# Reshaping a nanobody against a ribonuclease 3 domain

A histidine sits at the very tip of the target chain, offering a binder both a ring to lean against and a backbone to hydrogen bond with. That chain is the double-stranded RNA-binding (DRBM) domain of ribonuclease 3 from Listeria monocytogenes serotype 4b, and the binder is a nanobody.

Target sequence: DYKTQLQEIVQRDRDVLIEYDILGETGPAHNKAFDAQVIVNGQVLGKGSGRTKKQAEQSAAQFAINQLTH

Starting nanobody: EVQLLESGGGEVQPGGSLRLSCAASGFTFSLKALSWYRQAPGKQREWVSTIYKSGFALYAESVKGRFTISRDNAKNTLYLQMSSLRAEDTAVYYCARLARGVLFSTRPEDFDVWGQGTLVTVKP

A model of the two together, with the target as the first chain:
Amino acid sequence: DYKTQLQEIVQRDRDVLIEYDILGETGPAHNKAFDAQVIVNGQVLGKGSGRTKKQAEQSAAQFAINQLTH
Amino acid sequence: EVQLLESGGGEVQPGGSLRLSCAASGFTFSLKALSWYRQAPGKQREWVSTIYKSGFALYAESVKGRFTISRDNAKNTLYLQMSSLRAEDTAVYYCARLARGVLFSTRPEDFDVWGQGTLVTVKP
Repeated sequence: DYKTQLQEIVQRDRDVLIEYDILGETGPAHNKAFDAQVIVNGQVLGKGSGRTKKQAEQSAAQFAINQLTH
Repeated sequence: EVQLLESGGGEVQPGGSLRLSCAASGFTFSLKALSWYRQAPGKQREWVSTIYKSGFALYAESVKGRFTISRDNAKNTLYLQMSSLRAEDTAVYYCARLARGVLFSTRPEDFDVWGQGTLVTVKP
């Protein structure tokens, strides 16, 4: 999964902190969407959305991994 | 031959600004992630900032909000705009290229090309 993958990529450095925030939810009760961001050492590395909080966080992690691909 | 060459260092007053440049040659600059490092006298080399090919940038906490890394792919040049400079920013500044296959690192051993450095002195 992308959250575990991001952790392995960035935590080669001992002091790197990874945090996930749920930014909010939108949409009607039967079709909620959650927005999340992932923060690495205080900087937003990715944002994502999903039908659950966990799915939104996974989407944010995937975005972050793609940002680090050079 | 792969080279990185820094310039733009000099002496400034506290609170002042400087722009460093790093001219790259011998590789496809637009496809690489690049970083600035600094080394103060008697200290270990310290990671400052990395910019990825997309333009996404990461900063050390000590410089966040004061320094801006940027790249000009048409000129094969990496920049570091430094503002609100403090005595603790005095150091030799180096640019470096992140090694192939490494997605994220602040450890110097994960960079495969280094410049010779440019000295920045912030007066006490």

Nothing here is measured: the structures are predictions, and every effect on binding reflects a model's assessment of the interface. Residues are numbered sequentially along each chain, not by an antibody scheme, and belong to the nanobody unless marked as the target's.

At the start, the CDR2 loop lies against target Q43, L45, Q67, L68 and the terminal H70, while CDR3 reaches across to target I9, V10, R12 and D13. Each round makes one or more swaps in the best design so far, called the reference.

## Round 1: L58→N + T106→R + R107→K

L58 in CDR2 rests on target Q43. In CDR3, T106 hydrogen bonds to target D13, and R107 sits near the like-charged target R12. The variant ranks lower, and the model cannot place it reliably. Lost packing or another positive charge near target R12 could be responsible.

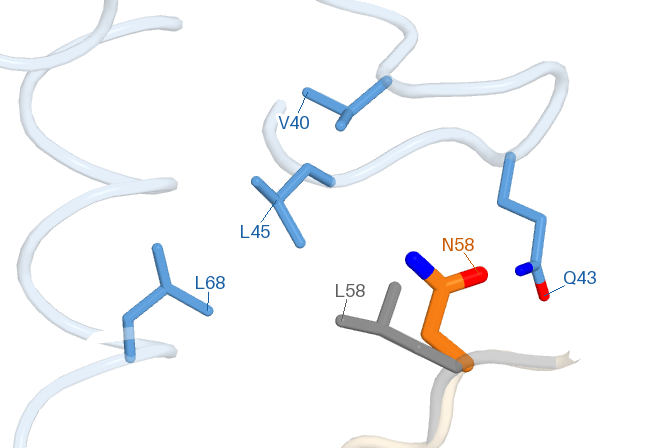
L58→N, laid onto the earlier pose near target V40, Q43, L45 and L68, with the old side chain gray, the new one orange and the target blue. In every panel, a dashed line is a polar contact in that particular model; only those that persist from model to model count as bonds in the text.

## Round 2: F56→Q + D110→Q

F56 in CDR2 covers target L45 and Q67, while D110 in CDR3 forms a salt bridge with target R12. Computed binding goes down. No dependable pose emerges, and giving up either the nonpolar ring or the charge pair might explain the drop.

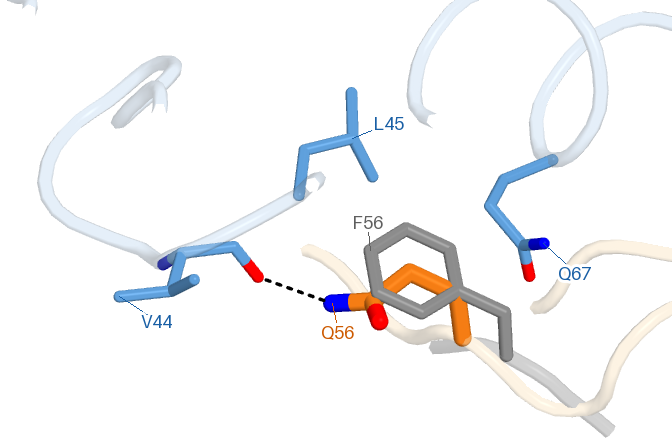
F56→Q beside target V44, L45 and Q67.

## Round 3: V102→I

V102 in CDR3 makes a backbone hydrogen bond to target H70. The swap is predicted to be neutral, so the reference stays. Isoleucine reaches target R12 and S54 gains a backbone bond with target H70, but A33, Y52 and L98 lose touch with that histidine. The gains and losses may cancel.

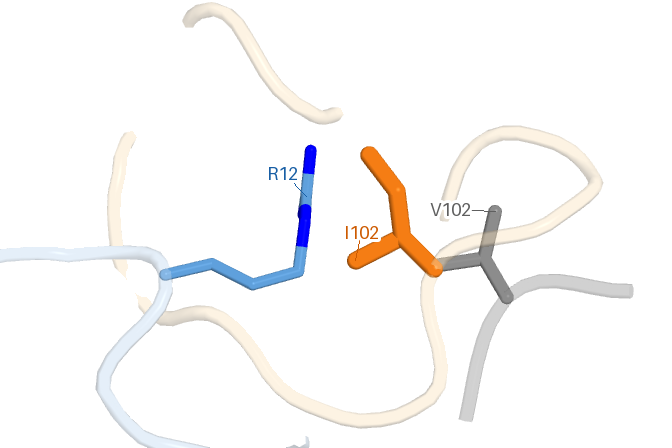
V102→I next to target R12.

## Round 4: F56→L

Leucine replaces the ring lying over target L45 and Q67. This design ranks higher and becomes the reference. L56 keeps only the contact with target Q67, and Y52 leaves target H70, but S54 now touches target Q67 and hydrogen bonds to its backbone. A smaller nonpolar side chain may let CDR2 settle closer.

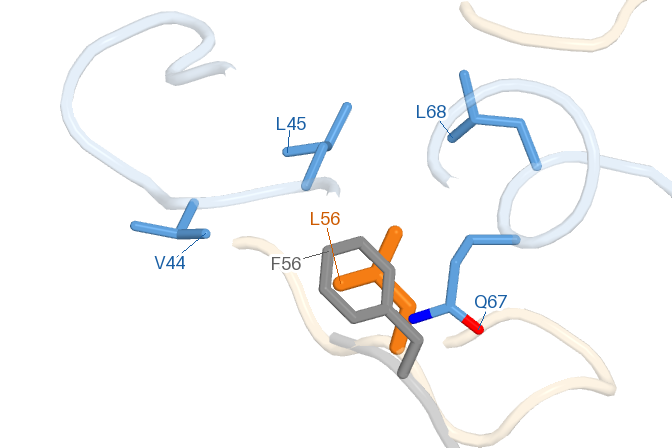
F56→L among target V44, L45, Q67 and L68.

## Round 5: K53→P

K53 in CDR2 leans against target H70. Computed binding goes up, and the proline is carried forward. It preserves that contact, while neighboring S54 gains a backbone-to-backbone hydrogen bond with the histidine. Proline restricts backbone rotation, so it plausibly holds the loop in a shape suited to this pairing.

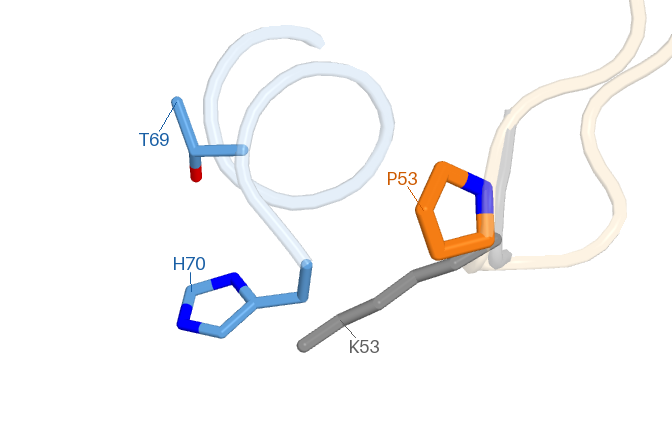
K53→P beside target T69 and H70.

## Round 6: V102→I + F104→Y

In CDR3, V102 now only grazes target R12, and F104 sits in a hydrophobic patch formed by target V10, V16, V40 and L68. The pair is predicted to be beneficial, and both swaps are kept.

I102 rests against target R12. Y104 covers the same patch as before and adds a hydrogen bond to target N41, as suits a ring with a polar tip. The isoleucine was neutral in an earlier background, which hints at the tyrosine without isolating it.

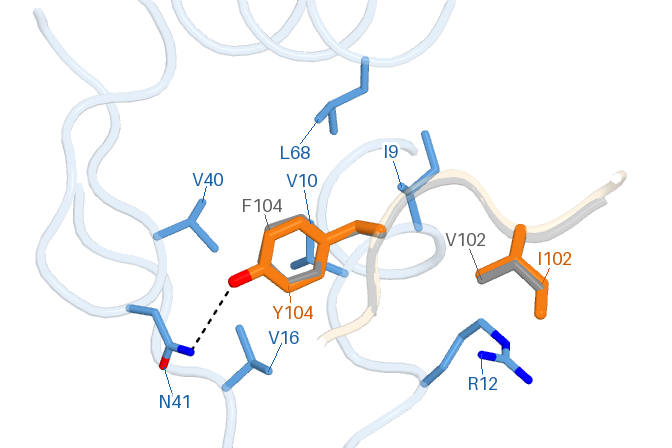
F104→Y and V102→I with target V10, R12, V16, V40, N41 and L68.

## Round 7: L56→D

L56, in contact with target Q67, becomes aspartate. The swap is computed to be strongly unfavorable, and the complex has no reliable pose. A charge is probably costly here, since it would have to shed water close to the target's nonpolar L45 and L68.

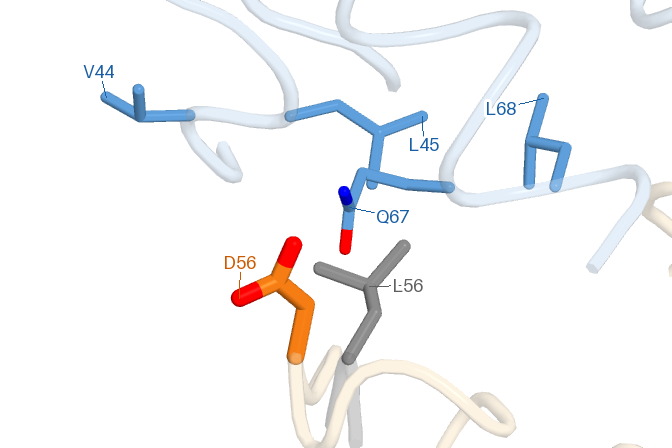
L56→D near target V44, L45, Q67 and L68.

## Round 8: S54→A + L58→I + Y104→F

S54 bonds to the backbone of target Q67 and H70, L58 touches target Q43, and Y104 spans the hydrophobic patch and target N41. Computed binding goes down sharply.

All three positions still touch the target, but the hydrogen bonds at 54 and 104 disappear. K64 also leaves target Q43, and R107 leaves target D13. Removing both hydroxyls is a plausible cause, though the isoleucine may contribute.

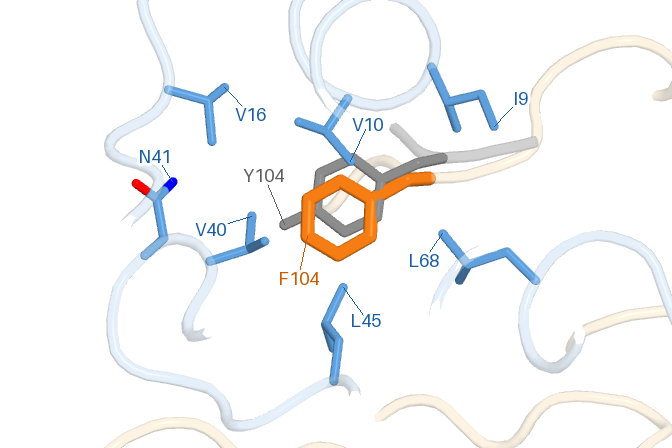
Y104→F among target V10, V16, V40, N41, L45 and L68.

## Round 9: A57→N + L58→H + Y104→V

A57 skims target Q43, L58 lies against it, and Y104 fills the hydrophobic patch. The combination ranks far lower, with no trustworthy pose to inspect. Valine is probably too short to replace the ring, but the two polar CDR2 swaps could matter too.

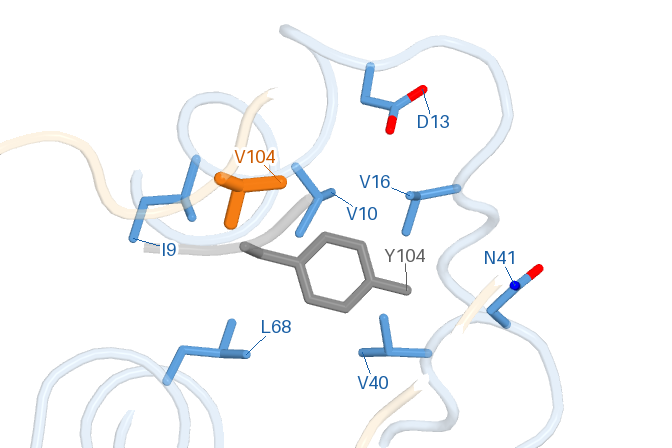
Y104→V facing target V10, V16, V40, N41 and L68.

## Round 10: Y52→F + R107→K

Y52 in CDR2 touches target L68, and R107 lies against target D13. Together the swaps are predicted to be deleterious. Both contacts survive, and K107 even adds a salt bridge to target D13, so the contacts do not explain the result.

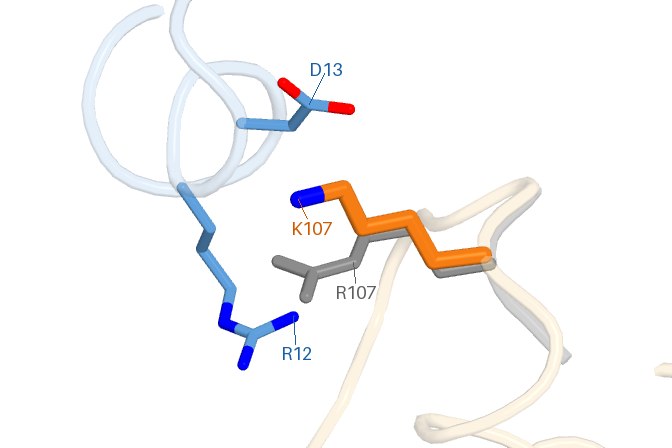
R107→K beside target R12 and D13.

## Round 11: L58→I + Y59→N

Both residues meet target Q43, L58 by packing and Y59 through a backbone hydrogen bond. The variant ranks lower. The replacements keep those interactions, but framework residue K64 loses its contact with the same glutamine. This happens in both variants carrying I58, suggesting that branching close to the backbone may shift this edge of the interface.

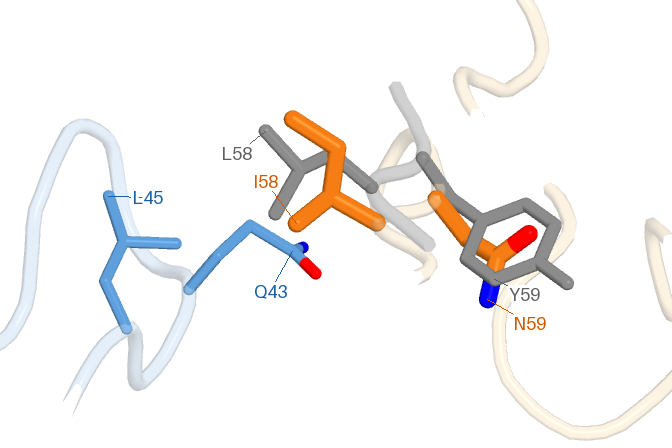
L58→I and Y59→N near target Q43 and L45.

## Round 12: K32→Y + L103→Y + T106→M

L103 in CDR3 touches target I9 and T69, while neither K32 in CDR1 nor T106 has a persistent partner in the reference. The trio is computed to be favorable, and all three swaps join the reference.

Y103 lies on target L68 and T69, and R107 gains a salt bridge with target D13. Y32 and M106 make no lasting contact. A broad ring against the end of the target helix is an appealing explanation, but indirect effects of the other swaps remain possible.

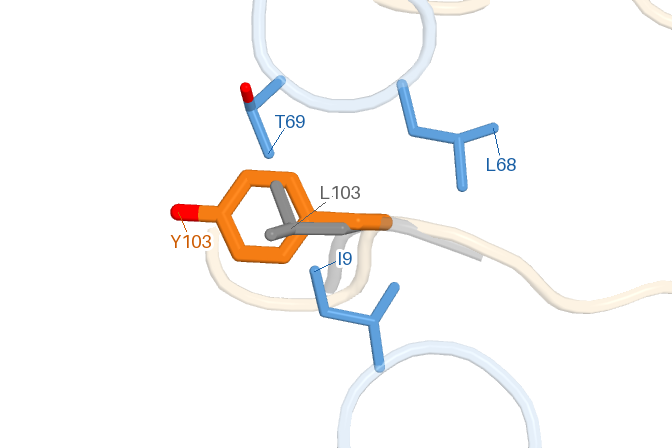
L103→Y with target I9, L68 and T69.

## Round 13: P53→K + Y103→H

P53 rests on target H70, and Y103 on target L68 and T69. Computed binding goes down. K53 still meets the terminal histidine, while H103 retains only target T69. A more flexible CDR2 would fit round 5, and the smaller, more polar ring may add to the cost.

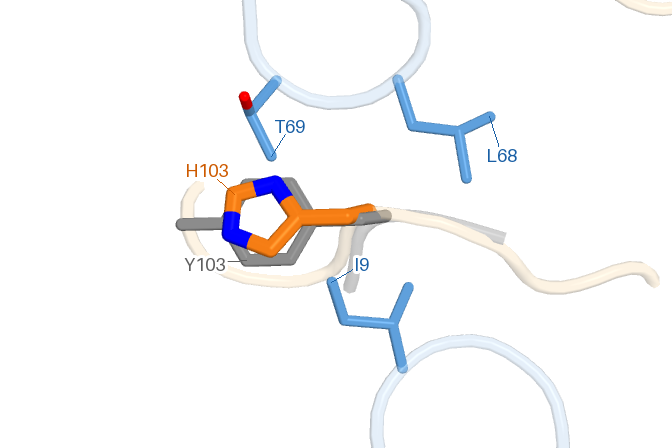
Y103→H near target I9, L68 and T69.

## Round 14: Y52→I

The ring of Y52 sits against target L68. Isoleucine is predicted to be strongly deleterious. It touches target Q67 as well as L68, yet over in CDR3, R107 loses its salt bridge to target D13. The flat ring may help set the angle of the whole nanobody in a way a branched chain cannot.

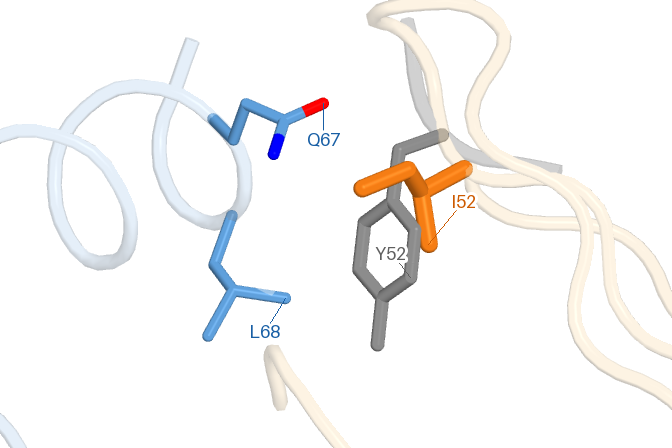
Y52→I beside target Q67 and L68.

## Round 15: S54→F

S54 nestles against target Q67 and bonds to the target backbone there and at H70. With phenylalanine, the design ranks lower. The ring touches target H70, but both hydrogen bonds are gone, probably because it lacks a hydroxyl and is too bulky for the backbones to meet.

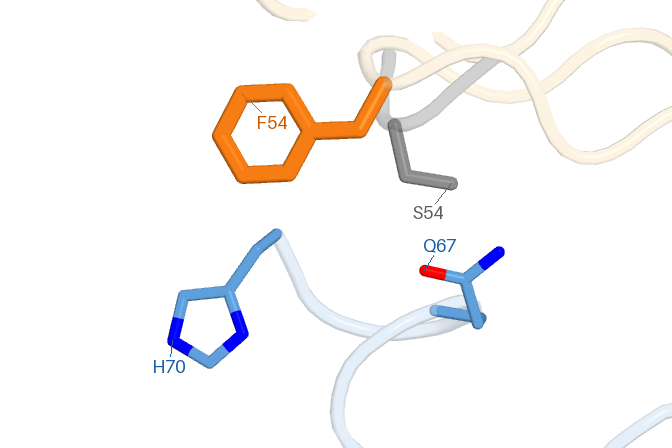
S54→F with target Q67 and H70.

## Round 16: L58→F

L58, lying on target Q43, becomes phenylalanine. Computed binding falls steeply. F58 reaches target L45 as well as Q43, while R107 loses its packing against target D13. The larger ring may gain local contact at the expense of the fit elsewhere.

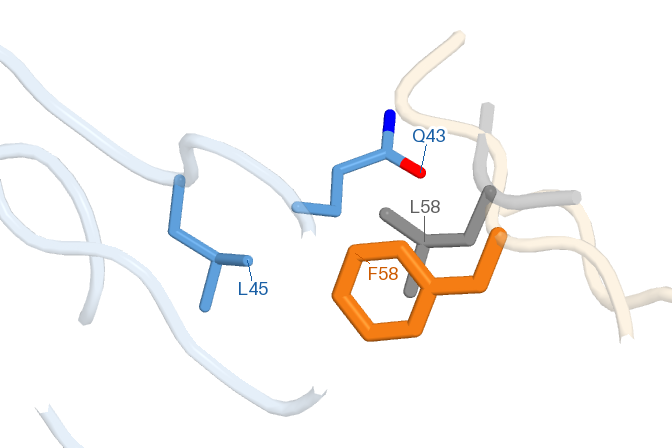
L58→F next to target Q43 and L45.

## Round 17: S54→P + L58→V + Y104→F

S54 holds the backbone of target Q67 and H70, L58 meets target Q43, and Y104 covers the hydrophobic patch, though in this reference without a bond to target N41. The set is computed to be highly unfavorable.

New contacts appear, including F104 with target N41 and L45, and a backbone bond from L56 to target Q67. However, P54 makes neither of serine's hydrogen bonds, F104 misses target V16, and R107 no longer packs against target D13. These losses apparently outweigh the gains, though no single swap can be blamed.

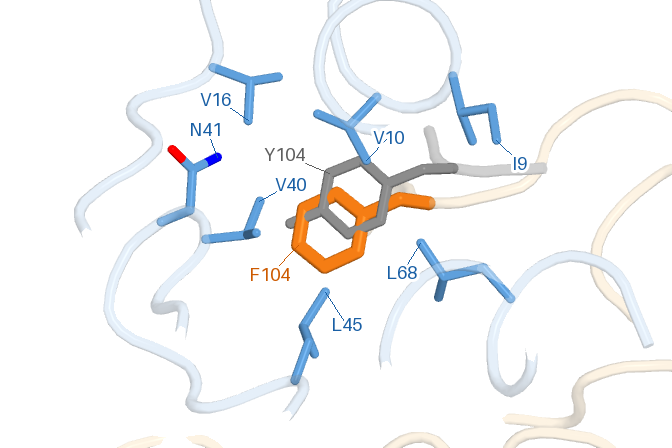
Y104→F surrounded by target V10, V16, V40, N41, L45 and L68.

## Round 18: P53→L + L58→N + Y103→L

P53 contacts target H70, L58 target Q43, and Y103 target L68 and T69. The design ranks much lower, and its placement is uncertain. Loosening CDR2 while changing two packing residues may remove too much support at once.

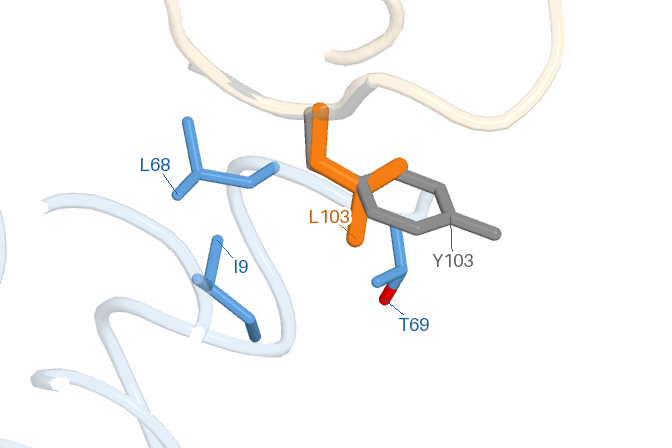
Y103→L beside target I9, L68 and T69.

## Round 19: Y52→R + I102→G

Y52 leans on target L68, and I102 on target R12. The pair is predicted to be severely deleterious, and the model finds no convincing arrangement. Arginine would bring a charge to a nonpolar contact, while glycine removes a side chain and loosens CDR3. Either could account for the fall.

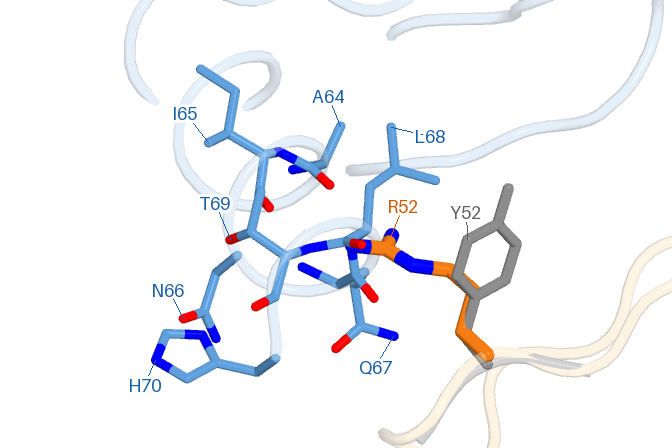
Y52→R, laid onto the earlier pose, alongside target residues A64 through H70.

## The resulting design

The best design is the reference from round 12, which ranks far higher than the start. It carries K32→Y + K53→P + F56→L + V102→I + L103→Y + F104→Y + T106→M, and its interface is predicted with confidence.

Final nanobody: EVQLLESGGGEVQPGGSLRLSCAASGFTFSLYALSWYRQAPGKQREWVSTIYPSGLALYAESVKGRFTISRDNAKNTLYLQMSSLRAEDTAVYYCARLARGIYYSMRPEDFDVWGQGTLVTVKP

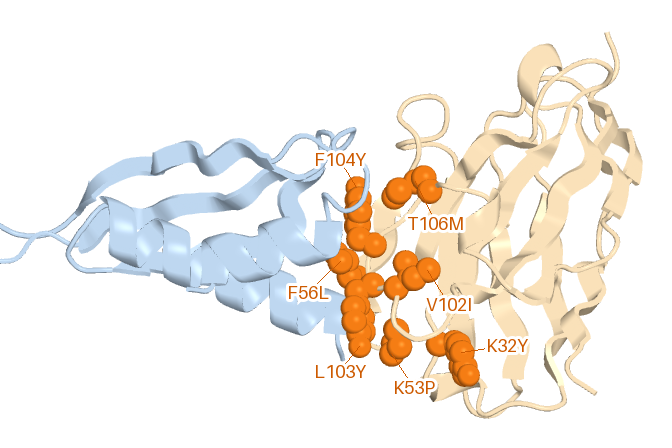
The whole final complex, with the target pale blue, the nanobody pale orange and the side chains that differ from the start as orange spheres.

## What this target wants from a binder

The predictions favor a CDR2 that fits closely around the end of the target chain. That means tyrosine at 52 against target L68, proline at 53 against target H70, and a small serine at 54 bonding to the target backbone. Leucine is preferred at both 56 and 58, facing target Q67 and Q43 respectively.

In CDR3, they favor tyrosine at 104 in the patch of target V10, V16, V40 and L68, and another at 103 over target L68 and T69. At the charged edge, I102 and D110 meet target R12, while R107 pairs with target D13. These preferences rest mostly on combined swaps, so they are less certain individually.

The predictions argue against a negative charge at 56, bulky rings at 54 or 58, and giving up the ring at 52. They also caution against chasing contacts alone, since several variants gain a local interaction yet rank lower.